# Fitting a minibinder to a Bacteroidales sensor kinase

How does a small helical protein hold on to a surface made mostly of loops, where greasy side chains lie among charged groups and exposed backbone? Covering the greasy parts releases water, but any polar group buried along with them needs a new partner. That is the problem at this site on a hybrid sensor histidine kinase/response regulator from Bacteroidales.

The target sequence, possibly one domain of the protein: MKYGLSIALALLWFAFSTSYAQTHLTDWKNLNSKSTITCITHNTDYLYASTMGGGIVQINKRTGEQHCIDHAQDGLPDNYVLSVTLHNNELWTTNRFYGISQRANNRWFSHTSANTGFRTNQWFHSIAFDGNTTWVGGLLALYEMRDGKVVNTYDVNPLSNHCIVTAIAFDQTNNYGSRSMTTDENTPFAR

The starting minibinder, 64 residues long: MFERYFSDRSFGREQLESFLEEIIENELTPSEVREVFARLIERYPEKEQALRRVARLVLFYLGP

Backbone model:
């Protein structure tokens, strides 16, 4: 009798574990059947997965319920989302060549060359927040923003570097960091 | 084709910026962009690794 109960409990745990894994695998397969996942972020209650052509998938961590945030249903400016992040519980996204977008009060606001001071024809891929400064990464430039305006632009030459800047991250306690999202890594200059 | 990108003695940031601008303005397809990068790698083999990294990122930006 000493092994029968323990084996039964292990089988039940294994069944719950495999069922949970299958459910999550099925969810990611459904996301991938539409488009490639580019970026994942989260808060306490939700996961957000950006995609190339399917917008952003919001997943309730507790229930597994999914909601597709896209152009047609939610006014997302572009369903091709390379980067998604949360700042003050607001979503921020890159819009390929046009700029970056912010969702506040369930409305999307676009930050473009016309209103924010990005160069035209920029290839935006990343956004990071550091105090009052917003850093926006592009293939050929890194932008320093304050109060919704570009205050400095730093040229980036991806042909001269061993890595391409594709992500920007900051350590709240130490130093600026970097990470690659797809192919390469580069370290942004601090401050 | 895009003959001007292959006749220069070197291919640097300025030429890349011009090409990226052309992709947007002329709405080049992913297939056309792949072909240009393949020819750039053939023409400037010393930059092959950098050009391959840039090409992957550019094609990722364009989507399928």
């Amino acid at each position: 009798m000493k092994y029968g109960l323990s084996i039964a409990l292990a089988l039940l745990w294994f069944a719950f574990s495999t069922s949970y894994a299958q459910t999550h695998l099925t969810d990611w397969k459904n996301l991938n059947s539409k488009s490639t996942i580019t970026c994942i972020t989260h808060n306490t209650d939700y996961l957000y997965a950006s995609t190339m052509g399917g917008g952003i998938v919001q997943i309730n961590k507790r229930t597994g319920e999914q909601h597709c945030i896209d152009h047609a249903q939610d006014g997302l400016p572009d369903n091709y989302v390379l980067s998604v992040t949360l700042h003050n519980n607001e979503l921020w996204t890159t819009n390929r060549f046009y700029g970056i977008s912010q969702r506040a009060n369930n409305r999307w606001f676009s930050h473009t060359s016309a209103n924010t001071g990005f160069r035209t024809n920029q290839w935006f891929h990343s956004i990071a927040f550091d105090g009052n400064t917003t850093w926006v990464g592009g293939l050929l430039a890194l932008y320093e923003m304050r109060d919704g305006k570009v205050v400095n632009t730093y040229d980036v030459n991806p042909l001269s570097n061993h890595c391409i800047v594709t992500a920007i991250a900051f350590d709240q306690t130490n130093n600026y960091g970097s990470r690659s999202m797809t192919t390469d890594e580069n370290t942004p200059f601090a401050r | 084709m895009f003959e001007r990108y292959f006749s220069d003695r070197s291919f640097g940031r300025e030429q890349l910026e011009s090409f990226l601008e052309e992709i947007i303005e002329n709405e080049l397809t992913p297939s056309e962009v792949r072909e240009v990068f393949a020819r750039l790698i053939e023409r400037y083999p010393e930059k092959e690794q950098a050009l391959r990294r840039v090409a992957r990122l550019v094609l990722f930006y364009l989507g399928p």

All structures here are modelled, so every effect on binding is a prediction rather than a measurement. The binder meets the target mainly through helices 2 and 4. Mutations are always in the binder, and each design is compared with the parent, the best design up to that point.

## p.Asp8Leu and p.Tyr61Gln

Do p.Asp8Leu and p.Tyr61Gln strengthen the binder's hold? Yes, binding is predicted to strengthen. In helix 4, Tyr61 lies against target Leu82, Trp123 and His125 and hydrogen-bonds to the Trp123 backbone. Gln61 trades His125 for Arg96 and bonds to the backbone of target Phe124 instead, perhaps because a flexible amide suits this partly polar spot. Loop position 8 has no lasting target contact either way, though neither mutation is tested alone. Both carry forward.

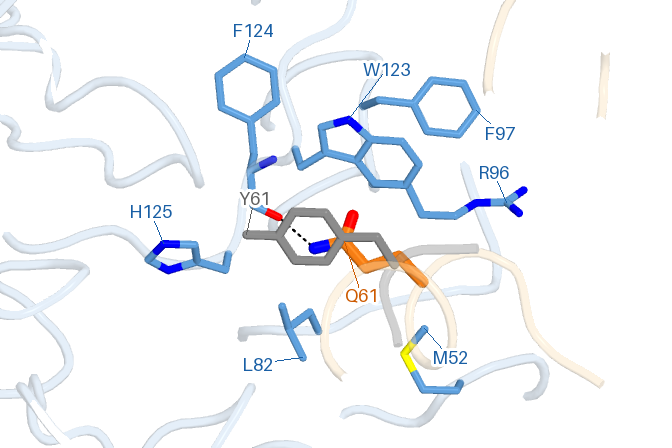
Close-up of p.Tyr61Gln, with the old side chain gray, the new one orange and target residues, including Arg96, Trp123 and Phe124, blue. These views use one predicted model apiece and draw its polar contacts as dashes; the text counts only contacts that most of the models share.

## p.Arg13His

What is p.Arg13His likely to do to binding? It is predicted to diminish it. Arg13, in helix 2, forms a salt bridge with target Asp155 and hydrogen-bonds to the backbone of target Leu140 and Val156. Histidine, shorter and mostly uncharged, keeps the backbone bonds but loses the bridge. That charge pair seems to outweigh any repulsion from nearby target Arg119.

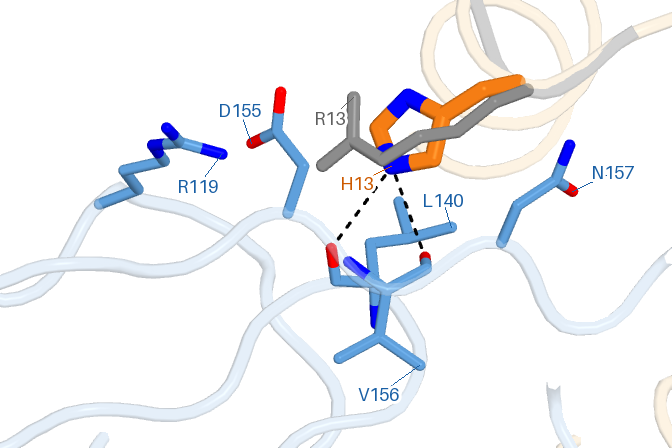
Close-up of p.Arg13His with target Arg119, Leu140, Asp155 and Val156.

## p.Arg13Leu and p.Gln61Ser

Is the design with p.Arg13Leu and p.Gln61Ser expected to bind less well than the parent? Yes, weaker binding is predicted. Leu13 can form neither the salt bridge nor the backbone bonds, and touches only target Asn157. Ser61 still meets target Trp123 but loses the bond to Phe124, presumably for lack of reach. Either loss could be responsible.

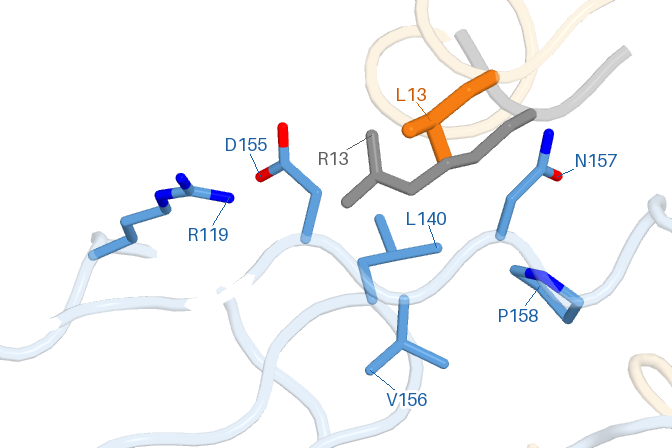
Close-up of p.Arg13Leu with target Leu140, Asp155, Val156 and Asn157.

## p.Leu51Gln

Does p.Leu51Gln improve or worsen binding? It is predicted to worsen it greatly. Leu51, in helix 4, rests against target Leu159, as do binder Phe11, Leu16 and Ala50. The variant cannot be placed reliably on the target, so its contacts are unknown. A polar amide plausibly disrupts this hydrophobic cluster, or the binder's own fold.

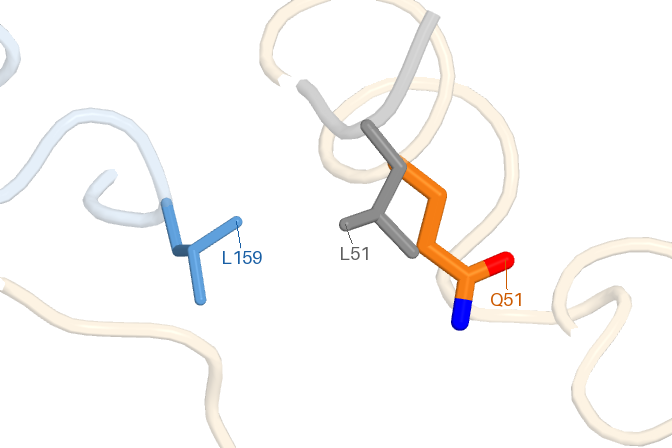
Close-up of p.Leu51Gln with target Leu159, the variant laid onto the parent's pose.

## p.Ile23Ser and p.Phe60Thr

Do p.Ile23Ser and p.Phe60Thr tighten the grip? No, the modelled binding gets weaker. Ile23, in helix 2, leans on target Trp123, which serine only grazes. Phe60, in helix 4, touches target Pro188 in this parent, whereas Thr60 meets Met52. Both mutations shrink a hydrophobic side chain and add a hydroxyl, so lost nonpolar burial is a reasonable explanation.

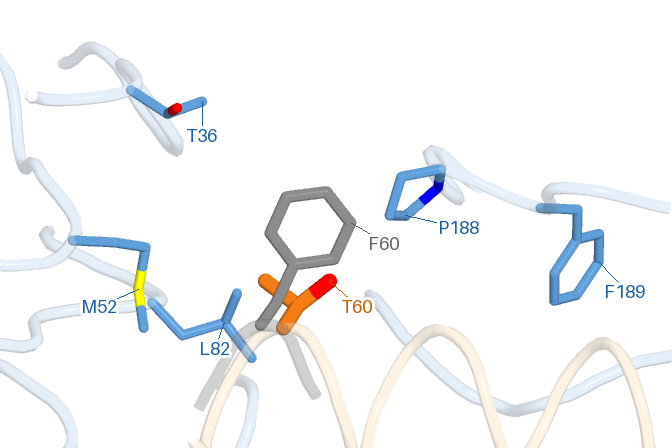
Close-up of p.Phe60Thr with target Met52, Leu82 and Pro188.

## p.Leu16Met and p.Phe60Glu

What are p.Leu16Met and p.Phe60Glu likely to do? They are expected to reduce binding. Leu16, in helix 2, fits against target Leu140, Pro158 and Leu159, while methionine keeps only Leu159. Glu60 gives up target Pro188 and sets a carboxylate against greasy Leu82. Poorer shape at one position or misplaced charge at the other could explain the decline.

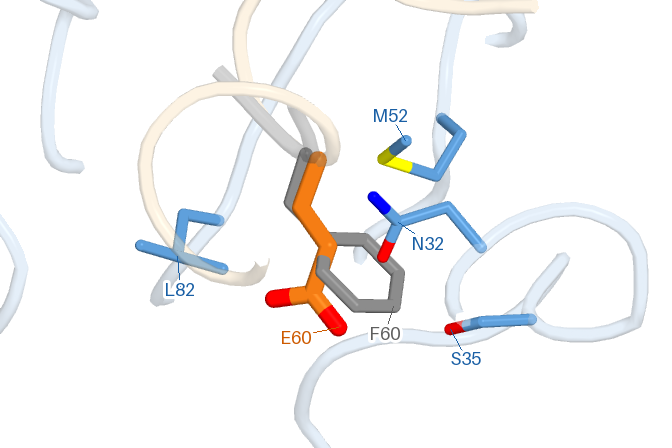
Close-up of p.Phe60Glu with target Met52 and Leu82, the parent laid onto the new pose.

## p.Glu21Ser and p.Gln49Arg

Would one expect p.Glu21Ser with p.Gln49Arg to bind less well than the parent? No, one would expect better binding. In this parent, Glu21 of helix 2 only brushes target Thr120 and Asn121. Ser21 sits against Asn121 and hydrogen-bonds to it, suggesting that a short polar group fits here. Binder Glu17 also gains a bond to target Gln122, and Phe60 reaches target Thr36. Position 49, in helix 4, makes no persistent contact before or after, but an indirect contribution remains possible. Both mutations join the parent.

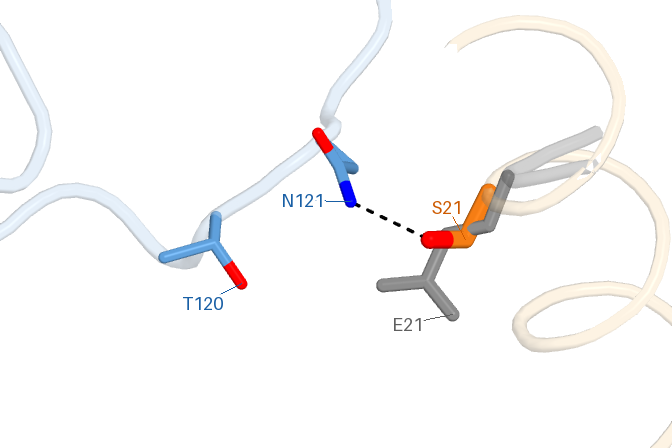
Close-up of p.Glu21Ser with target Thr120 and Asn121.

## p.Glu17Leu and p.Phe60Gln

Can we tell whether p.Glu17Leu and p.Phe60Gln help or hurt? They are predicted to hurt binding badly. Leu17, in helix 2, still touches target Leu140 but cannot bond to Gln122, and binder Ser21 loses its bond to target Asn121. Gln60 keeps target Leu82 while losing the Thr36 and Thr38 contacts that the ring makes. The damage may come from either helix, or both.

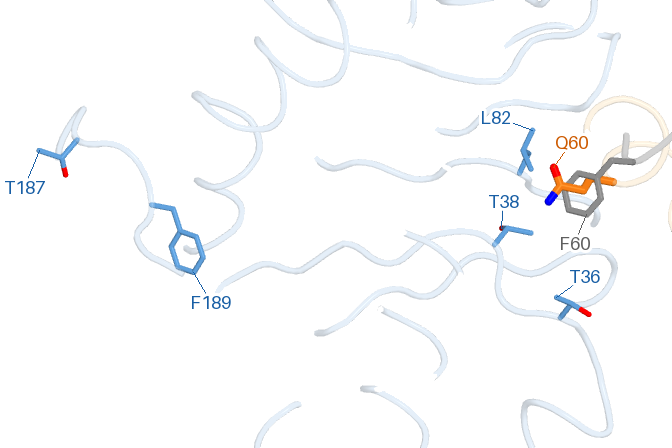
Close-up of p.Phe60Gln with target Thr36, Thr38 and Leu82.

## p.Phe60Ile and p.Leu62Tyr

Do p.Phe60Ile and p.Leu62Tyr strengthen the hold? No, binding is predicted to weaken. Ile60 leaves target Thr36, Thr38 and Leu82 and merely skims Met52. Near the end of helix 4, Leu62 packs against target Trp123, but Tyr62 only glances off it and Tyr80. The hydrogen bonds from binder Glu17 and Ser21 also vanish. Hydrophobic bulk alone seems insufficient without a matching shape.

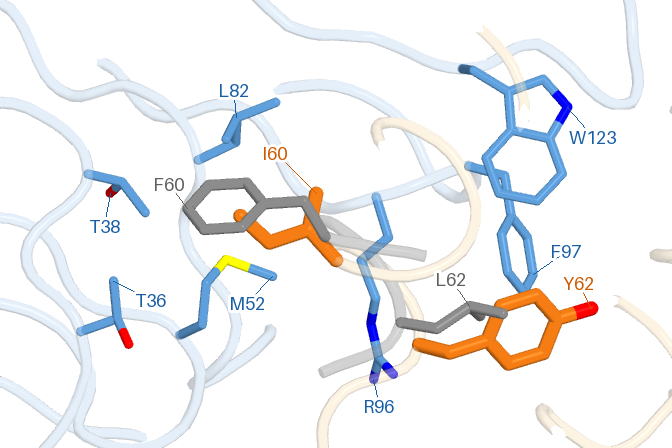
Close-up of p.Phe60Ile and p.Leu62Tyr with target Thr36, Thr38, Met52, Leu82 and Trp123.

## p.Leu16Phe and p.Glu17Lys

What effect are p.Leu16Phe and p.Glu17Lys likely to have? A steep fall in binding is predicted. Phe16 retains target Pro158 and Leu159 but loses Leu140. Lys17 loses the bond to target Gln122 and adds positive charge in the region of target Arg119. Binder Arg13, Leu20 and Ser21 shed contacts too, suggesting that the pair unsettles much of helix 2.

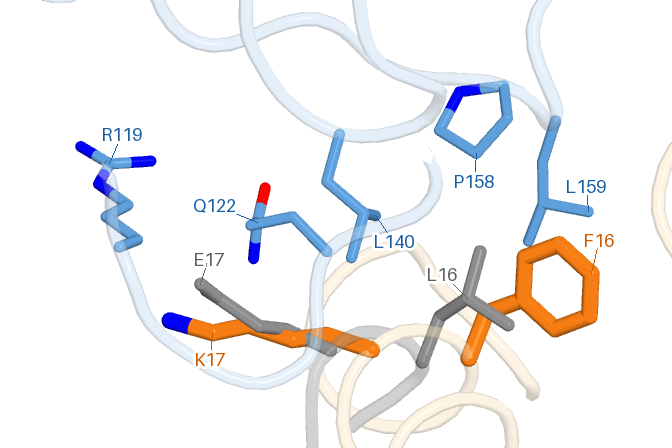
Close-up of p.Leu16Phe and p.Glu17Lys with target Arg119, Gln122, Leu140, Pro158 and Leu159.

## p.Arg13Leu and p.Gly63Thr

Should one expect poorer binding from p.Arg13Leu with p.Gly63Thr? Yes, poorer binding is expected. This time Leu13 keeps its packing against target Leu140, Asp155 and Asn157, yet the salt bridge and backbone bonds are again absent. In the terminal loop, Gly63 grazes target Tyr80, and threonine adds only a faint touch on Met52. Binder Leu62 shifts from target Trp123 to Phe97. Packing probably cannot replace arginine's polar bonds, although the second mutation clouds that inference.

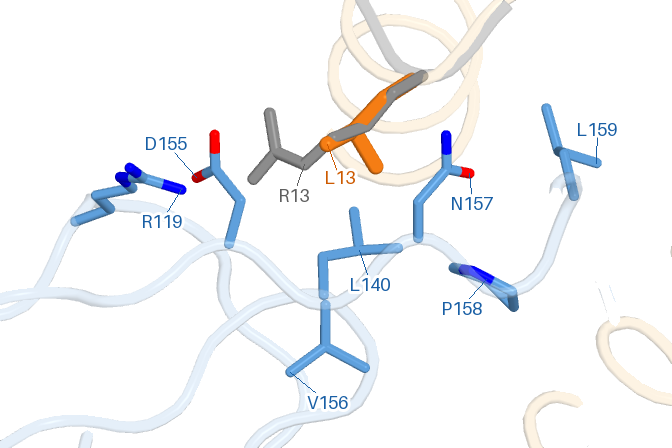
Close-up of p.Arg13Leu with target Leu140, Asp155, Val156 and Asn157.

## p.Glu25Asp

Can you tell whether p.Glu25Asp improves or worsens the predicted binding? Neither; the prediction looks neutral. Both acids hydrogen-bond from helix 2 to target Asn121, so the shorter side chain apparently does the same job. Binder Arg53 picks up target Ile164 with no evident benefit, and the parent keeps Glu25.

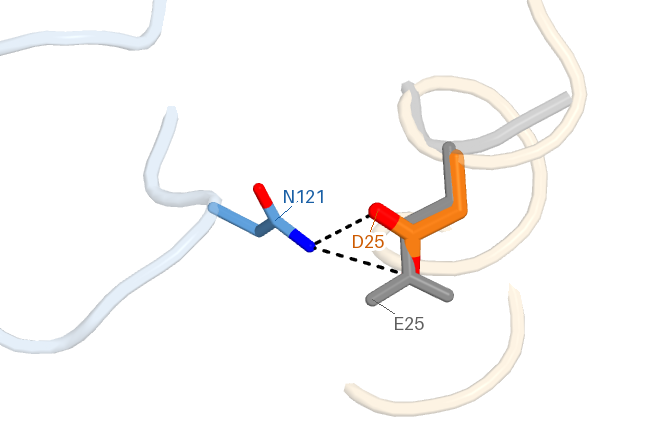
Close-up of p.Glu25Asp with target Asn121.

## p.Ile24Ala

Does p.Ile24Ala strengthen binding? No, the computed binding is much weaker. Ile24, in helix 2, nestles among target Phe97, Asn121 and Trp123. Alanine reaches only Asn121, and binder Ser21 and Val54 lose some packing as well. With just one mutation involved, the likeliest cause is the gap left beside the target's aromatic rings.

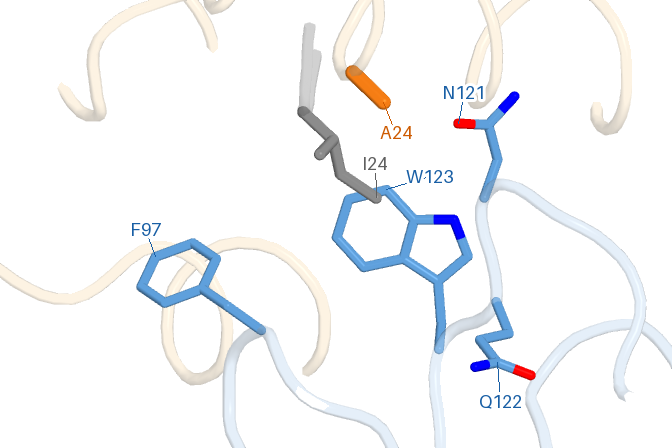
Close-up of p.Ile24Ala with target Phe97, Asn121 and Trp123.

## p.Arg13Phe and p.Leu16Trp

What are p.Arg13Phe and p.Leu16Trp likely to do to binding? They are predicted to diminish it severely. No dependable arrangement of the complex emerges, so we can reason only from the parent. Phenylalanine cannot supply arginine's salt bridge or backbone bonds, and tryptophan may be too large for the space leucine fills by target Leu140, Pro158 and Leu159.

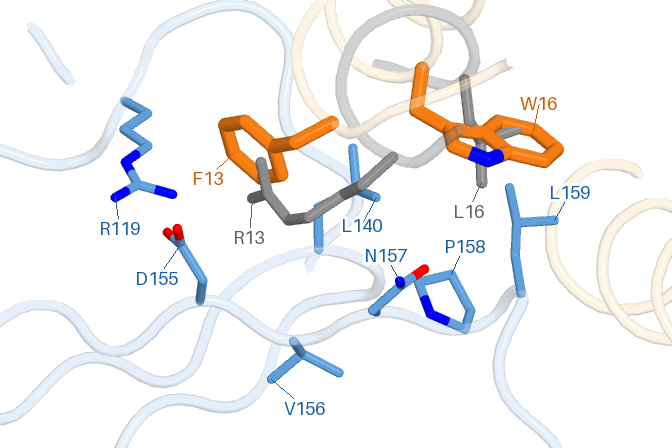
Close-up of p.Arg13Phe and p.Leu16Trp with target Leu140, Asp155, Pro158 and Leu159, the variant laid onto the parent's pose.

## p.Leu57Phe

Would one expect the p.Leu57Phe design to bind less well than the parent? No, better binding is predicted. Leu57, in helix 4, touches only target Leu139. Phenylalanine keeps that contact and extends to Leu82, Trp123 and His125, apparently filling space that leucine leaves open. Binder Arg53 gains target Ile164, while Leu20 and Val54 let go of target Leu139, and Gln61 of Leu82. The mutation carries forward.

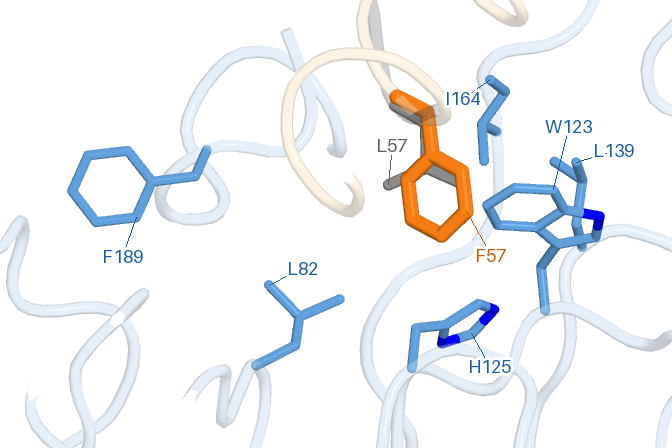
Close-up of p.Leu57Phe with target Leu82, Trp123, His125 and Leu139.

## p.Leu20Gly

Can you tell whether p.Leu20Gly improves or worsens binding? It is predicted to worsen it sharply. Leu20 presses on target Trp123 from helix 2, and without it the model finds no trustworthy placement. Glycine removes the side chain and also tends to destabilize helices, so both packing and folding may suffer.

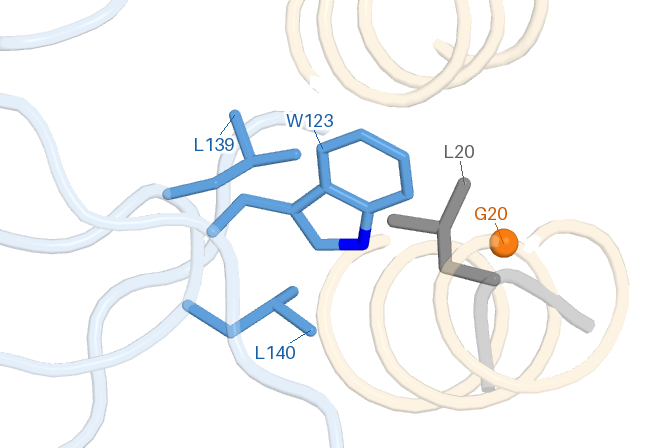
Close-up of p.Leu20Gly with target Trp123, Leu139 and Leu140, the variant laid onto the parent's pose.

## What this target wants from a binder

The best design combines p.Asp8Leu, p.Glu21Ser, p.Gln49Arg, p.Leu57Phe and p.Tyr61Gln. Its interface is modelled with confidence, and it is predicted to bind far better than the starting design.

Its sequence: MFERYFSLRSFGREQLESFLSEIIENELTPSEVREVFARLIERYPEKERALRRVARFVLFQLGP

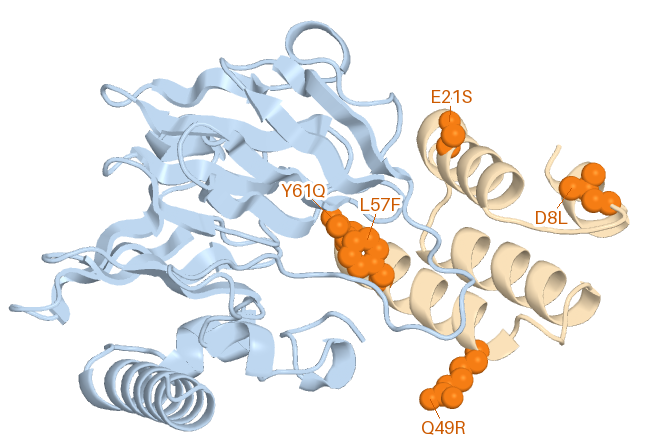
The whole final complex, with the target pale blue, the binder pale orange and side chains that differ from the start as orange spheres.

The predictions favor hydrophobic cover for two target patches. Around target Trp123, binder Leu20, Ile24 and Phe57 have the clearest support, joined by Ile23, Val58 and Leu62. At the target's Pro158–Leu159 loop, they favor binder Leu51 and, less certainly, Leu16. Phenylalanine also seems preferred at binder position 60, near target Leu82, although it is only ever replaced alongside another mutation.

Around these patches, the models favor matched polar groups. Binder Arg13 pairs with target Asp155 and nearby backbone, and either acid at binder position 25 serves target Asn121. Paired mutations suggest keeping binder Glu17 for target Gln122, Ser21 for Asn121 and Gln61 for the Phe124 backbone.

The predictions argue against hollowing out binder positions 20 and 24, making 51 polar, or losing the positive charge at 13. Extra bulk depends on location: an aromatic ring is favored at 57, whereas both designs that put one at 16 are predicted to bind far worse.